# Substitutions at a nanobody's interface with a DUF2087 protein

A tryptophan near the C-terminus of the target, a DUF2087 domain-containing protein, links a short helix to a strand that ends in an acidic tail. Together with nearby helices bearing leucines and an aspartate, this stretch forms the site the nanobody covers.

Target sequence: MEKKEKVLQTFMPGGQVKAWPAKLSKQLVILDELARDFELGISYEEKEVNDIIANRYEDYCLVRRMFVDLGFMRRENGVYQLLPEQNWPTYVGEE

Starting nanobody: QVQLVESGGGLVQAGGSLRLSCAASESDSSIKRNGWFRQAPGPEREFVATIFLGDGSLYYRNSVKGRFTISRDNAKNTVYLQMNNMKPEDTAVYYCAAGDSKDSLMIGDFVYWGQGTQVTVSS

The predicted pose of the binder on its target:
């Protein structure tokens, strides 16, 4: 019950993003949670992606861009697909 | 201004190891992140590993976690990627990158890029 649960309780009380964390490691926890609203093998139009994210966070444009750039989703010709978890980034600590 | 040069790529058998190096042409105190990306056949570079120089935070693509290690030698302005237990799916052109200002994995937040080094893993 450590870093993930604490981050979600702090930044996503009740399942809604109330504040965007400054640290990337905490942002990844939120993005991981938001990505789980999508299903593998489903193609989404951009509006569908926006609507699903908007149920959790008003800045759906930020999240959508981060999903693609960070490897949670791929985008081709305006169509989005969730990528397998093996593609997703993870924080592993400090060196 | 800063130029990044990768080296250490090549052919390796599955299960083998390679160490990539990325030397910067000069030190630049504005660089706050170093990272490795790769591109297999296909349009997109994919994230492999980054290190944030502010607090040493480490981020890895899940599929390489436990096998690859990013590190930096500040005295030599060189970033390394130690790749162990390599698999055919690791075959790609590997690019090193450097960014300023913030802790980020977004490709657009990296301002310097190397030319790439080919890594091929034979089965």
């Amino acid at each position: 019950m450590e870093k993930k649960e604490k981050v979600l309780q702090t930044f996503m009380p009740g399942g809604q993003v109330k504040a965007w964390p400054a640290k990337l490691s905490k942002q990844l926890v939120i993005l991981d949670e938001l990505a789980r609203d999508f299903e593998l093998g489903i193609s989404y139009e951009e509006k569908e992606v926006n609507d699903i994210i908007a149920n959790r966070y008003e800045d759906y444009c930020l999240v959508r861009r981060m999903f693609v750039d960070l490897g949670f989703m791929r985008r081709e010709n305006g169509v989005y697909q969730l990528l397998p978890e093996q593609n997703w980034p993870t924080y592993v600590g400090e060196e | 201004q800063v130029q990044l040069v990768e080296s250490g790529g090549g052919l390796v058998q599955a299960g083998g190891s390679l160490r990539l190096s990325c030397a910067a042409s000069e030190s630049d105190s504005s660089i706050k992140r170093n990272g490795w990306f790769r591109q297999a056949p296909g349009p997109e570079r994919e994230f492999v590993a980054t290190i944030f120089l502010g607090d040493g935070s480490l981020y890895y693509r899940n599929s390489v976690k436990g096998r690859f290690t990013i590190s930096r030698d500040n005295a030599k302005n060189t970033v390394y990627l130690q790749m162990n237990n390599m698999k055919p799916e690791d075959t790609a052109v590997y690019y090193c990158a450097a960014g300023d200002s913030k802790d980020s994995l977004m490709i657009g937040d990296f301002v310097y890029w190397g030319q790439g080094t080919q890594v091929t893993v034979s089965s």

The structures and binding outcomes here are all computational predictions, plausible but unmeasured. Numbering runs sequentially along each chain rather than following an antibody scheme.

In the starting complex, the binder's CDR2 and adjoining framework form backbone hydrogen bonds along the target from Glu85 to Glu95, while CDR3 reaches target Leu24, Asp69, Leu70 and Pro89. Each variant is built on, and compared with, the best design so far, which I call the baseline.

## L58V

Once L58V is made, the predicted interaction with the target is severely undermined. Binder Leu58, in CDR2, pairs its backbone with target Val92 and Gly93 and rests against Val92, Glu94 and Glu95. With valine, the binder cannot be placed reliably. A shorter, β-branched side chain may fail to cover this stretch, but there is no dependable structure to check. Leucine stays.

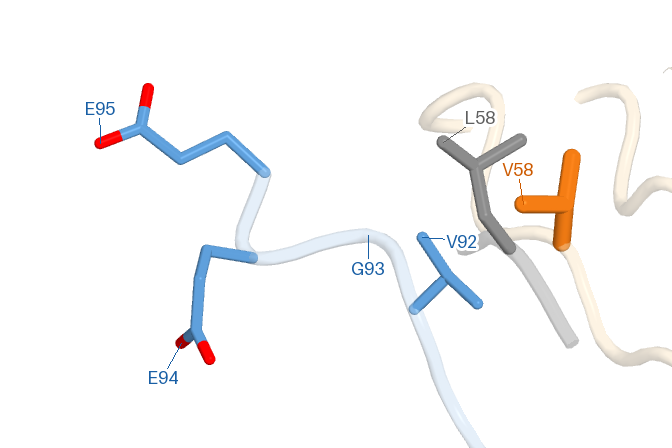
L58V beside target Val92, Gly93, Glu94 and Glu95, with the old side chain gray, the new one orange and target residues blue. Only one of the repeated predictions is pictured each time, with dashes for its possible hydrogen bonds; the text follows the consensus of the predictions, so the two can differ.

## L58F

Relative to the baseline, L58F makes the modelled interaction far weaker. Again no trustworthy arrangement of the complex emerges. Phenylalanine is hydrophobic like leucine, but larger and more rigid. Since both a smaller and a larger nonpolar residue fare badly, I infer that the target strand is selective about shape. The starting design remains the baseline.

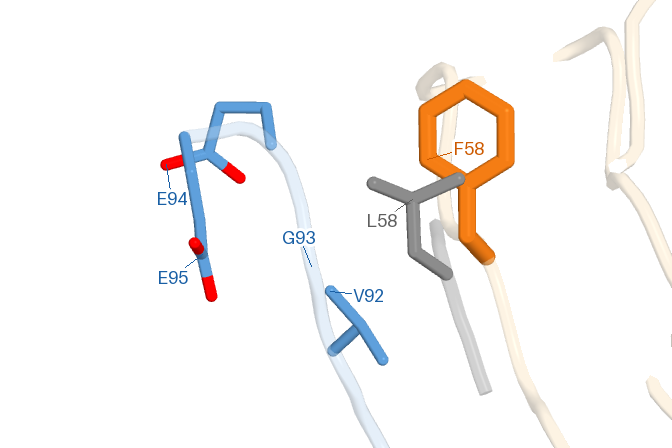
L58F with target residues Val92 through Glu95.

## D55S and L105M

The variant with D55S and L105M is expected to bind less tightly than the baseline. In CDR2, serine removes a negative charge close to target Glu94, which ought to relieve repulsion. In CDR3, methionine keeps Leu105's contacts with target Leu24 and Leu70 but loses Pro89. Binder Met106 also leaves target Asp69, while binder Asn62 gains packing against target Trp88. The lost packing may outweigh any electrostatic benefit, though the substitutions cannot be judged separately. Neither is kept.

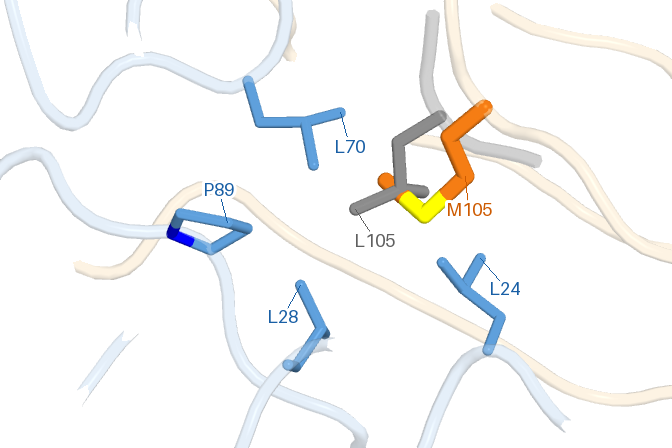
L105M among target Leu24, Leu28, Leu70 and Pro89.

## L53W and D103N

Given L53W and D103N, the binder is predicted to bind the target better. Position 53, in CDR2, makes no consistent target contact as either leucine or tryptophan. In CDR3, Asp103 only grazes target Leu24, whereas asparagine settles against it. A neutral amide is easier to desolvate beside a leucine than a carboxylate is, which could explain the gain, although an indirect effect of the tryptophan remains possible. Both enter the baseline.

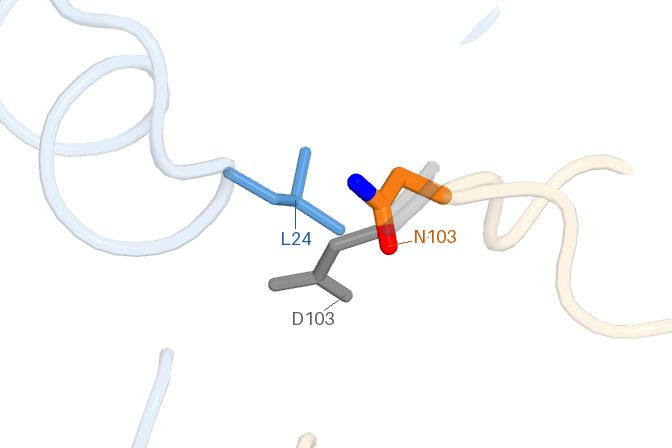
D103N next to target Leu24.

## M106K

For M106K, the computed verdict on binding is favorable. Binder Met106, in CDR3, lies against target Asp69 and Leu70. Lysine gives up Leu70 but stays against Asp69 and forms a salt bridge with it. That pairing appears to be worth the cost of approaching the positive charge of target Arg65. Farther off, binder Asn62 gains a hydrogen bond to the backbone of target Trp88 and loses contact with Thr90. Lys106 is carried forward.

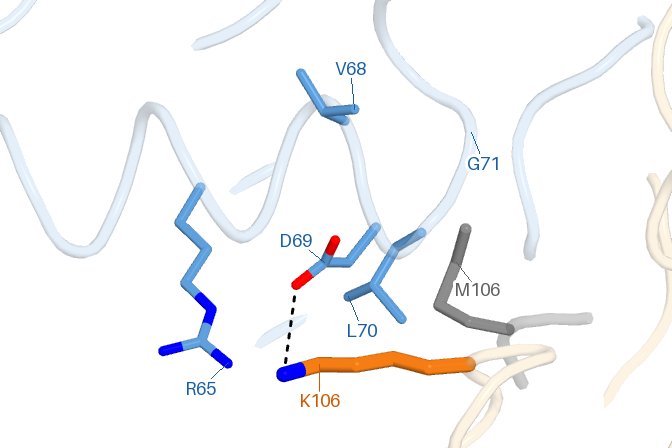
M106K with target Arg65, Val68, Asp69, Leu70 and Gly71.

## N103T

With N103T in place, the interaction is predicted to weaken. Threonine only brushes target Leu24, where binder Asn103 sits snugly. Neutrality alone therefore seems insufficient here: asparagine's longer amide side chain may reach a surface that the branched threonine cannot. The baseline keeps asparagine.

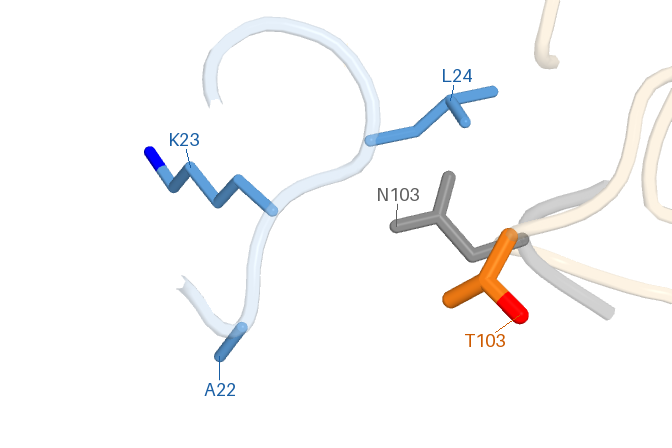
N103T alongside target Ala22, Lys23 and Leu24.

## S104R

Compared with the baseline, S104R makes the predicted interaction much weaker. Binder Ser104, in CDR3, has only a glancing contact with target Leu24. Arginine brings a positive charge near target Arg65, and binder Lys106 loses its packing against target Asp69. Repulsion and added bulk probably disturb the loop, showing how a peripheral residue can affect a neighbor's contact. Serine is retained.

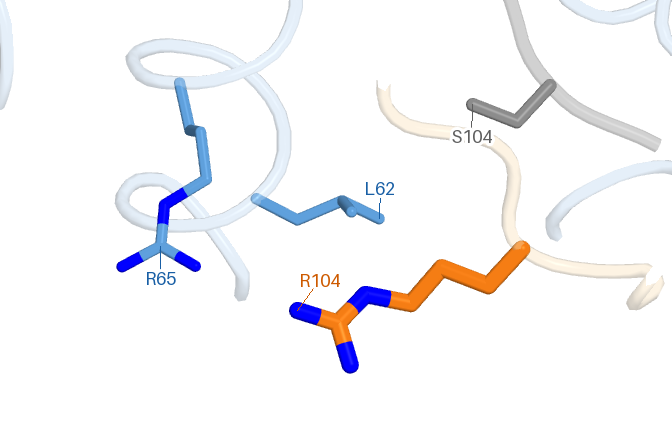
S104R near target Leu62 and Arg65, with the old binder superimposed on the new pose.

## S57Q

The S57Q variant is expected to hold the target less tightly than the baseline does. Serine and glutamine at this CDR2 position both lie against target Tyr91. The only other change is that binder Asp55 no longer sits close to target Glu94, which would seem helpful, so the contacts do not explain the result. The substitution is dropped.

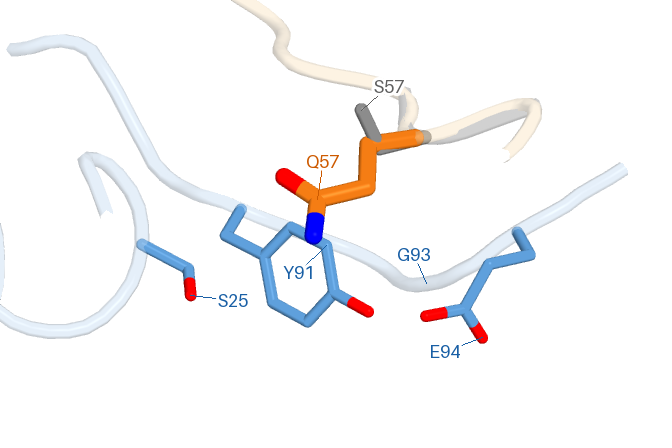
S57Q with target Ser25, Tyr91, Gly93 and Glu94.

## G56L and L58M

If the binder receives G56L and L58M, it is predicted to bind far worse. Binder Gly56 makes a backbone hydrogen bond with target Glu95; leucine loses it and merely skims Glu94. Met58 keeps the backbone bond to target Val92 but not to Gly93, and its packing shrinks to Glu94. Binder Ile51 also loses target Glu95. The tail seems to peel away from CDR2, perhaps because the turn needs glycine's flexibility, perhaps because methionine fits poorly. Both are discarded.

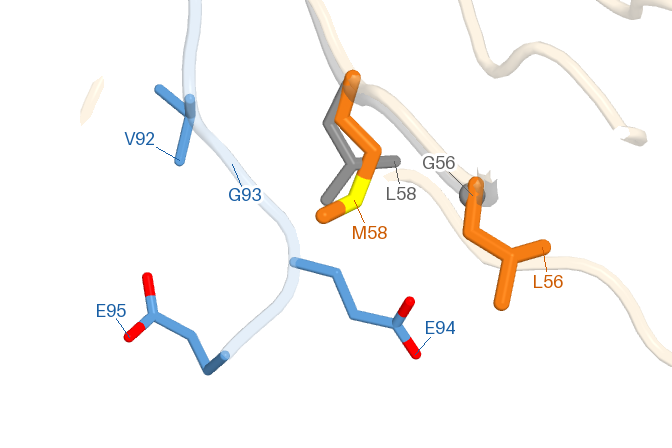
L58M and G56L beside target Val92, Gly93, Glu94 and Glu95.

## R33M and L105I

Looking at R33M with L105I, the predicted effect on binding is favorable. Position 33, in CDR1, has no stable target contact before or after. Ile105 keeps target Leu24 and Pro89 while releasing Leu70. Meanwhile binder Asn103 gains hydrogen bonds to the backbone of target Ala22 and Leu24, and comes to rest against Lys23. The β-branched isoleucine may reshape CDR3 to seat that asparagine, but Met33 could also influence the loop. Both join the baseline.

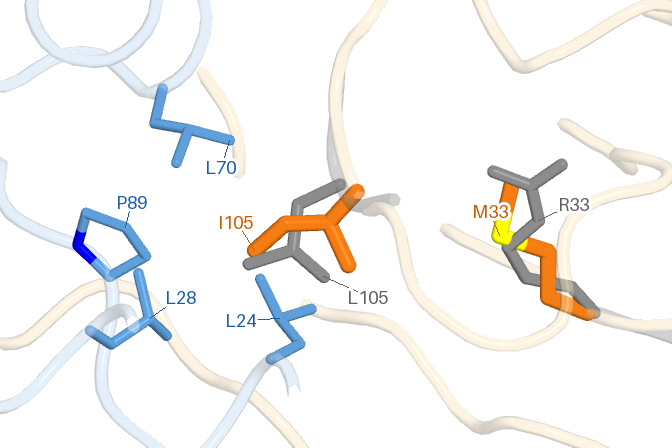
L105I and R33M, with target Leu24, Leu28, Leu70 and Pro89.

## Y59V

Once Y59V is introduced, the modelled interaction is greatly weakened. Binder Tyr59, in CDR2, bridges target Leu24, Ser25 and Leu28 on a helix and Tyr91 on the strand, and hydrogen-bonds to the Ser25 backbone. Valine touches Leu28, Pro89 and Tyr91 but loses Leu24 and Ser25, presumably for lack of reach. Binder Ile51 and Gly56 also let go of target Glu95, suggesting that the disturbance spreads along CDR2. Tyrosine stays.

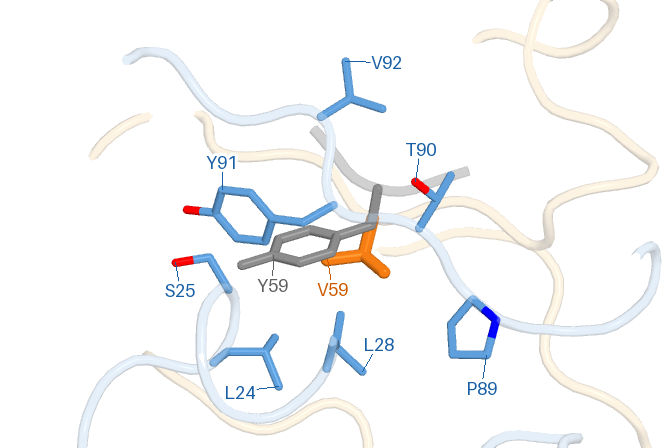
Y59V among target Leu24, Ser25, Leu28 and Pro89 through Val92.

## Y59F and S104I

Relative to the baseline, Y59F with S104I makes the computed interaction far weaker. The complex has no reliable geometry, so new contacts cannot be read. Phenylalanine lacks the hydroxyl that presumably bonds to the backbone of target Ser25, while isoleucine adds bulk where binder Ser104 grazes target Leu24. Either could be responsible, and neither is kept.

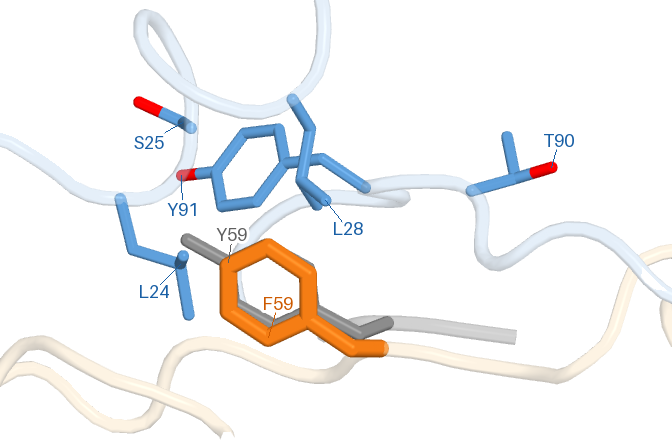
Y59F with target Leu24, Ser25, Leu28, Thr90 and Tyr91.

## G56K and Y59L

The variant carrying G56K and Y59L is expected to bind much less tightly than the baseline. Here too the binder's placement is uncertain. Lysine might seem to suit the acidic tail, but it replaces the glycine bonded to target Glu95, and leucine supplies neither the ring nor the hydroxyl of binder Tyr59. Their shares of the loss are unknown, and the baseline is unchanged.

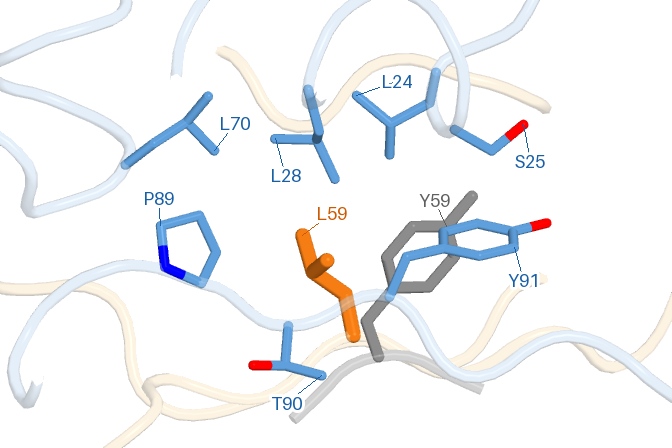
Y59L among target Leu24, Ser25, Leu28, Leu70 and Pro89 through Tyr91.

## D55N and I105M

Given D55N and I105M, the binder is predicted to bind worse. Asparagine removes the negative charge beside target Glu94, and methionine keeps isoleucine's contacts with target Leu24 and Pro89, but binder Ser57 loses target Tyr91. Methionine's flexibility may be costly, or Asp55 may help shape the CDR2 turn. As before, losing Asp55 coincides with gaining Met105, so the cause is ambiguous. Neither is adopted.

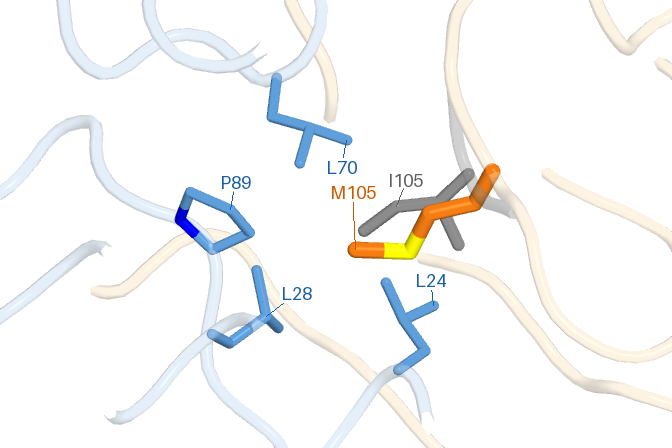
I105M beside target Leu24, Leu28, Leu70 and Pro89.

## M33K and K106M

For M33K with K106M, the predicted binding verdict is unfavorable. Binder position 33 still makes no lasting target contact. Met106 lies against target Asp69 and Leu70, and binder Ile105 also picks up Leu70, but the salt bridge is gone. This agrees with the earlier preference for Lys106, although restoring a positive charge at position 33 may contribute. The baseline keeps Met33 and Lys106.

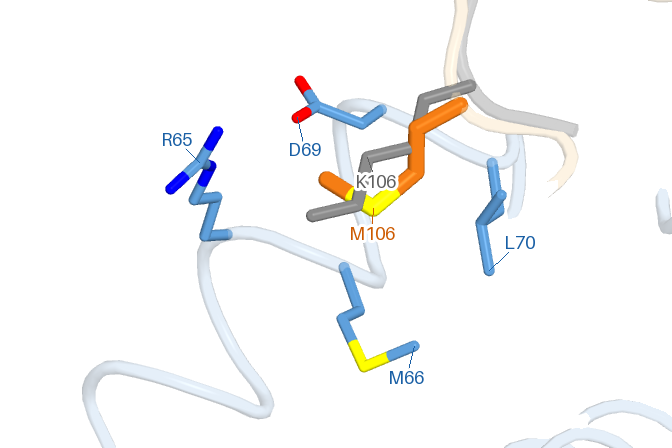
K106M with target Arg65, Met66, Asp69 and Leu70.

## S57G and I105V

Once S57G and I105V are made, the interaction is predicted to deteriorate sharply. Gly57 only skims target Tyr91, against which serine rests. Val105 keeps target Pro89 but loses Leu24, and binder Asn103 loses its hydrogen bonds to the backbone of target Ala22 and Leu24, along with its Lys23 contact. Isoleucine's extra carbon may hold CDR3 in place, though glycine could also loosen CDR2. Both are rejected.

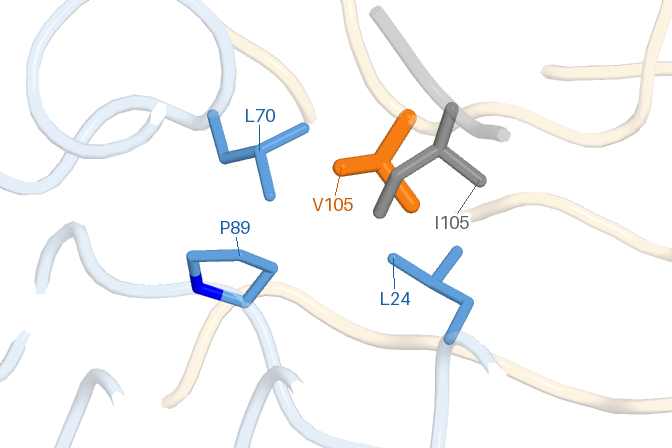
I105V next to target Leu24, Leu70 and Pro89.

## The design with R33M, L53W, D103N, L105I and M106K

The best design overall carries these five substitutions. It is predicted to bind far better than the starting nanobody, and its interface is modelled with confidence.

Final sequence: QVQLVESGGGLVQAGGSLRLSCAASESDSSIKMNGWFRQAPGPEREFVATIFWGDGSLYYRNSVKGRFTISRDNAKNTVYLQMNNMKPEDTAVYYCAAGDSKNSIKIGDFVYWGQGTQVTVSS

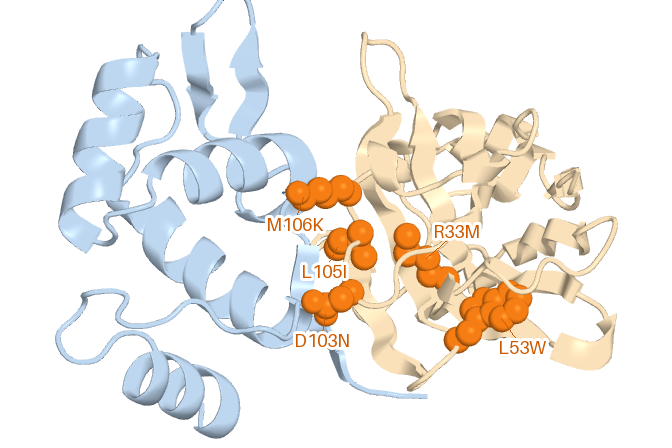
The whole final complex, with the target pale blue, the binder pale orange and side chains that differ from the start as orange spheres.

## What this target wants from a binder

The predictions favor preserving the binder's backbone pairing with the target's C-terminal stretch, through Gly56, Leu58 and the unvaried framework residues Tyr60, Asn62 and Ser63. In CDR2 they prefer serine at 57, leucine at 58 and a tyrosine at 59 that spans helix and strand.

In CDR3, they favor asparagine at 103 against target Ala22 to Leu24, isoleucine at 105 between target Leu24 and Pro89, and lysine at 106 opposite target Asp69. The case for Ile105, Gly56, Met33 and Trp53 rests on paired substitutions and is less secure.

They argue against resizing binder Leu58, shortening Tyr59, or placing a bulky positive residue at 104 near target Arg65. Removing the charge of binder Asp55 shows no net benefit in the combinations tried.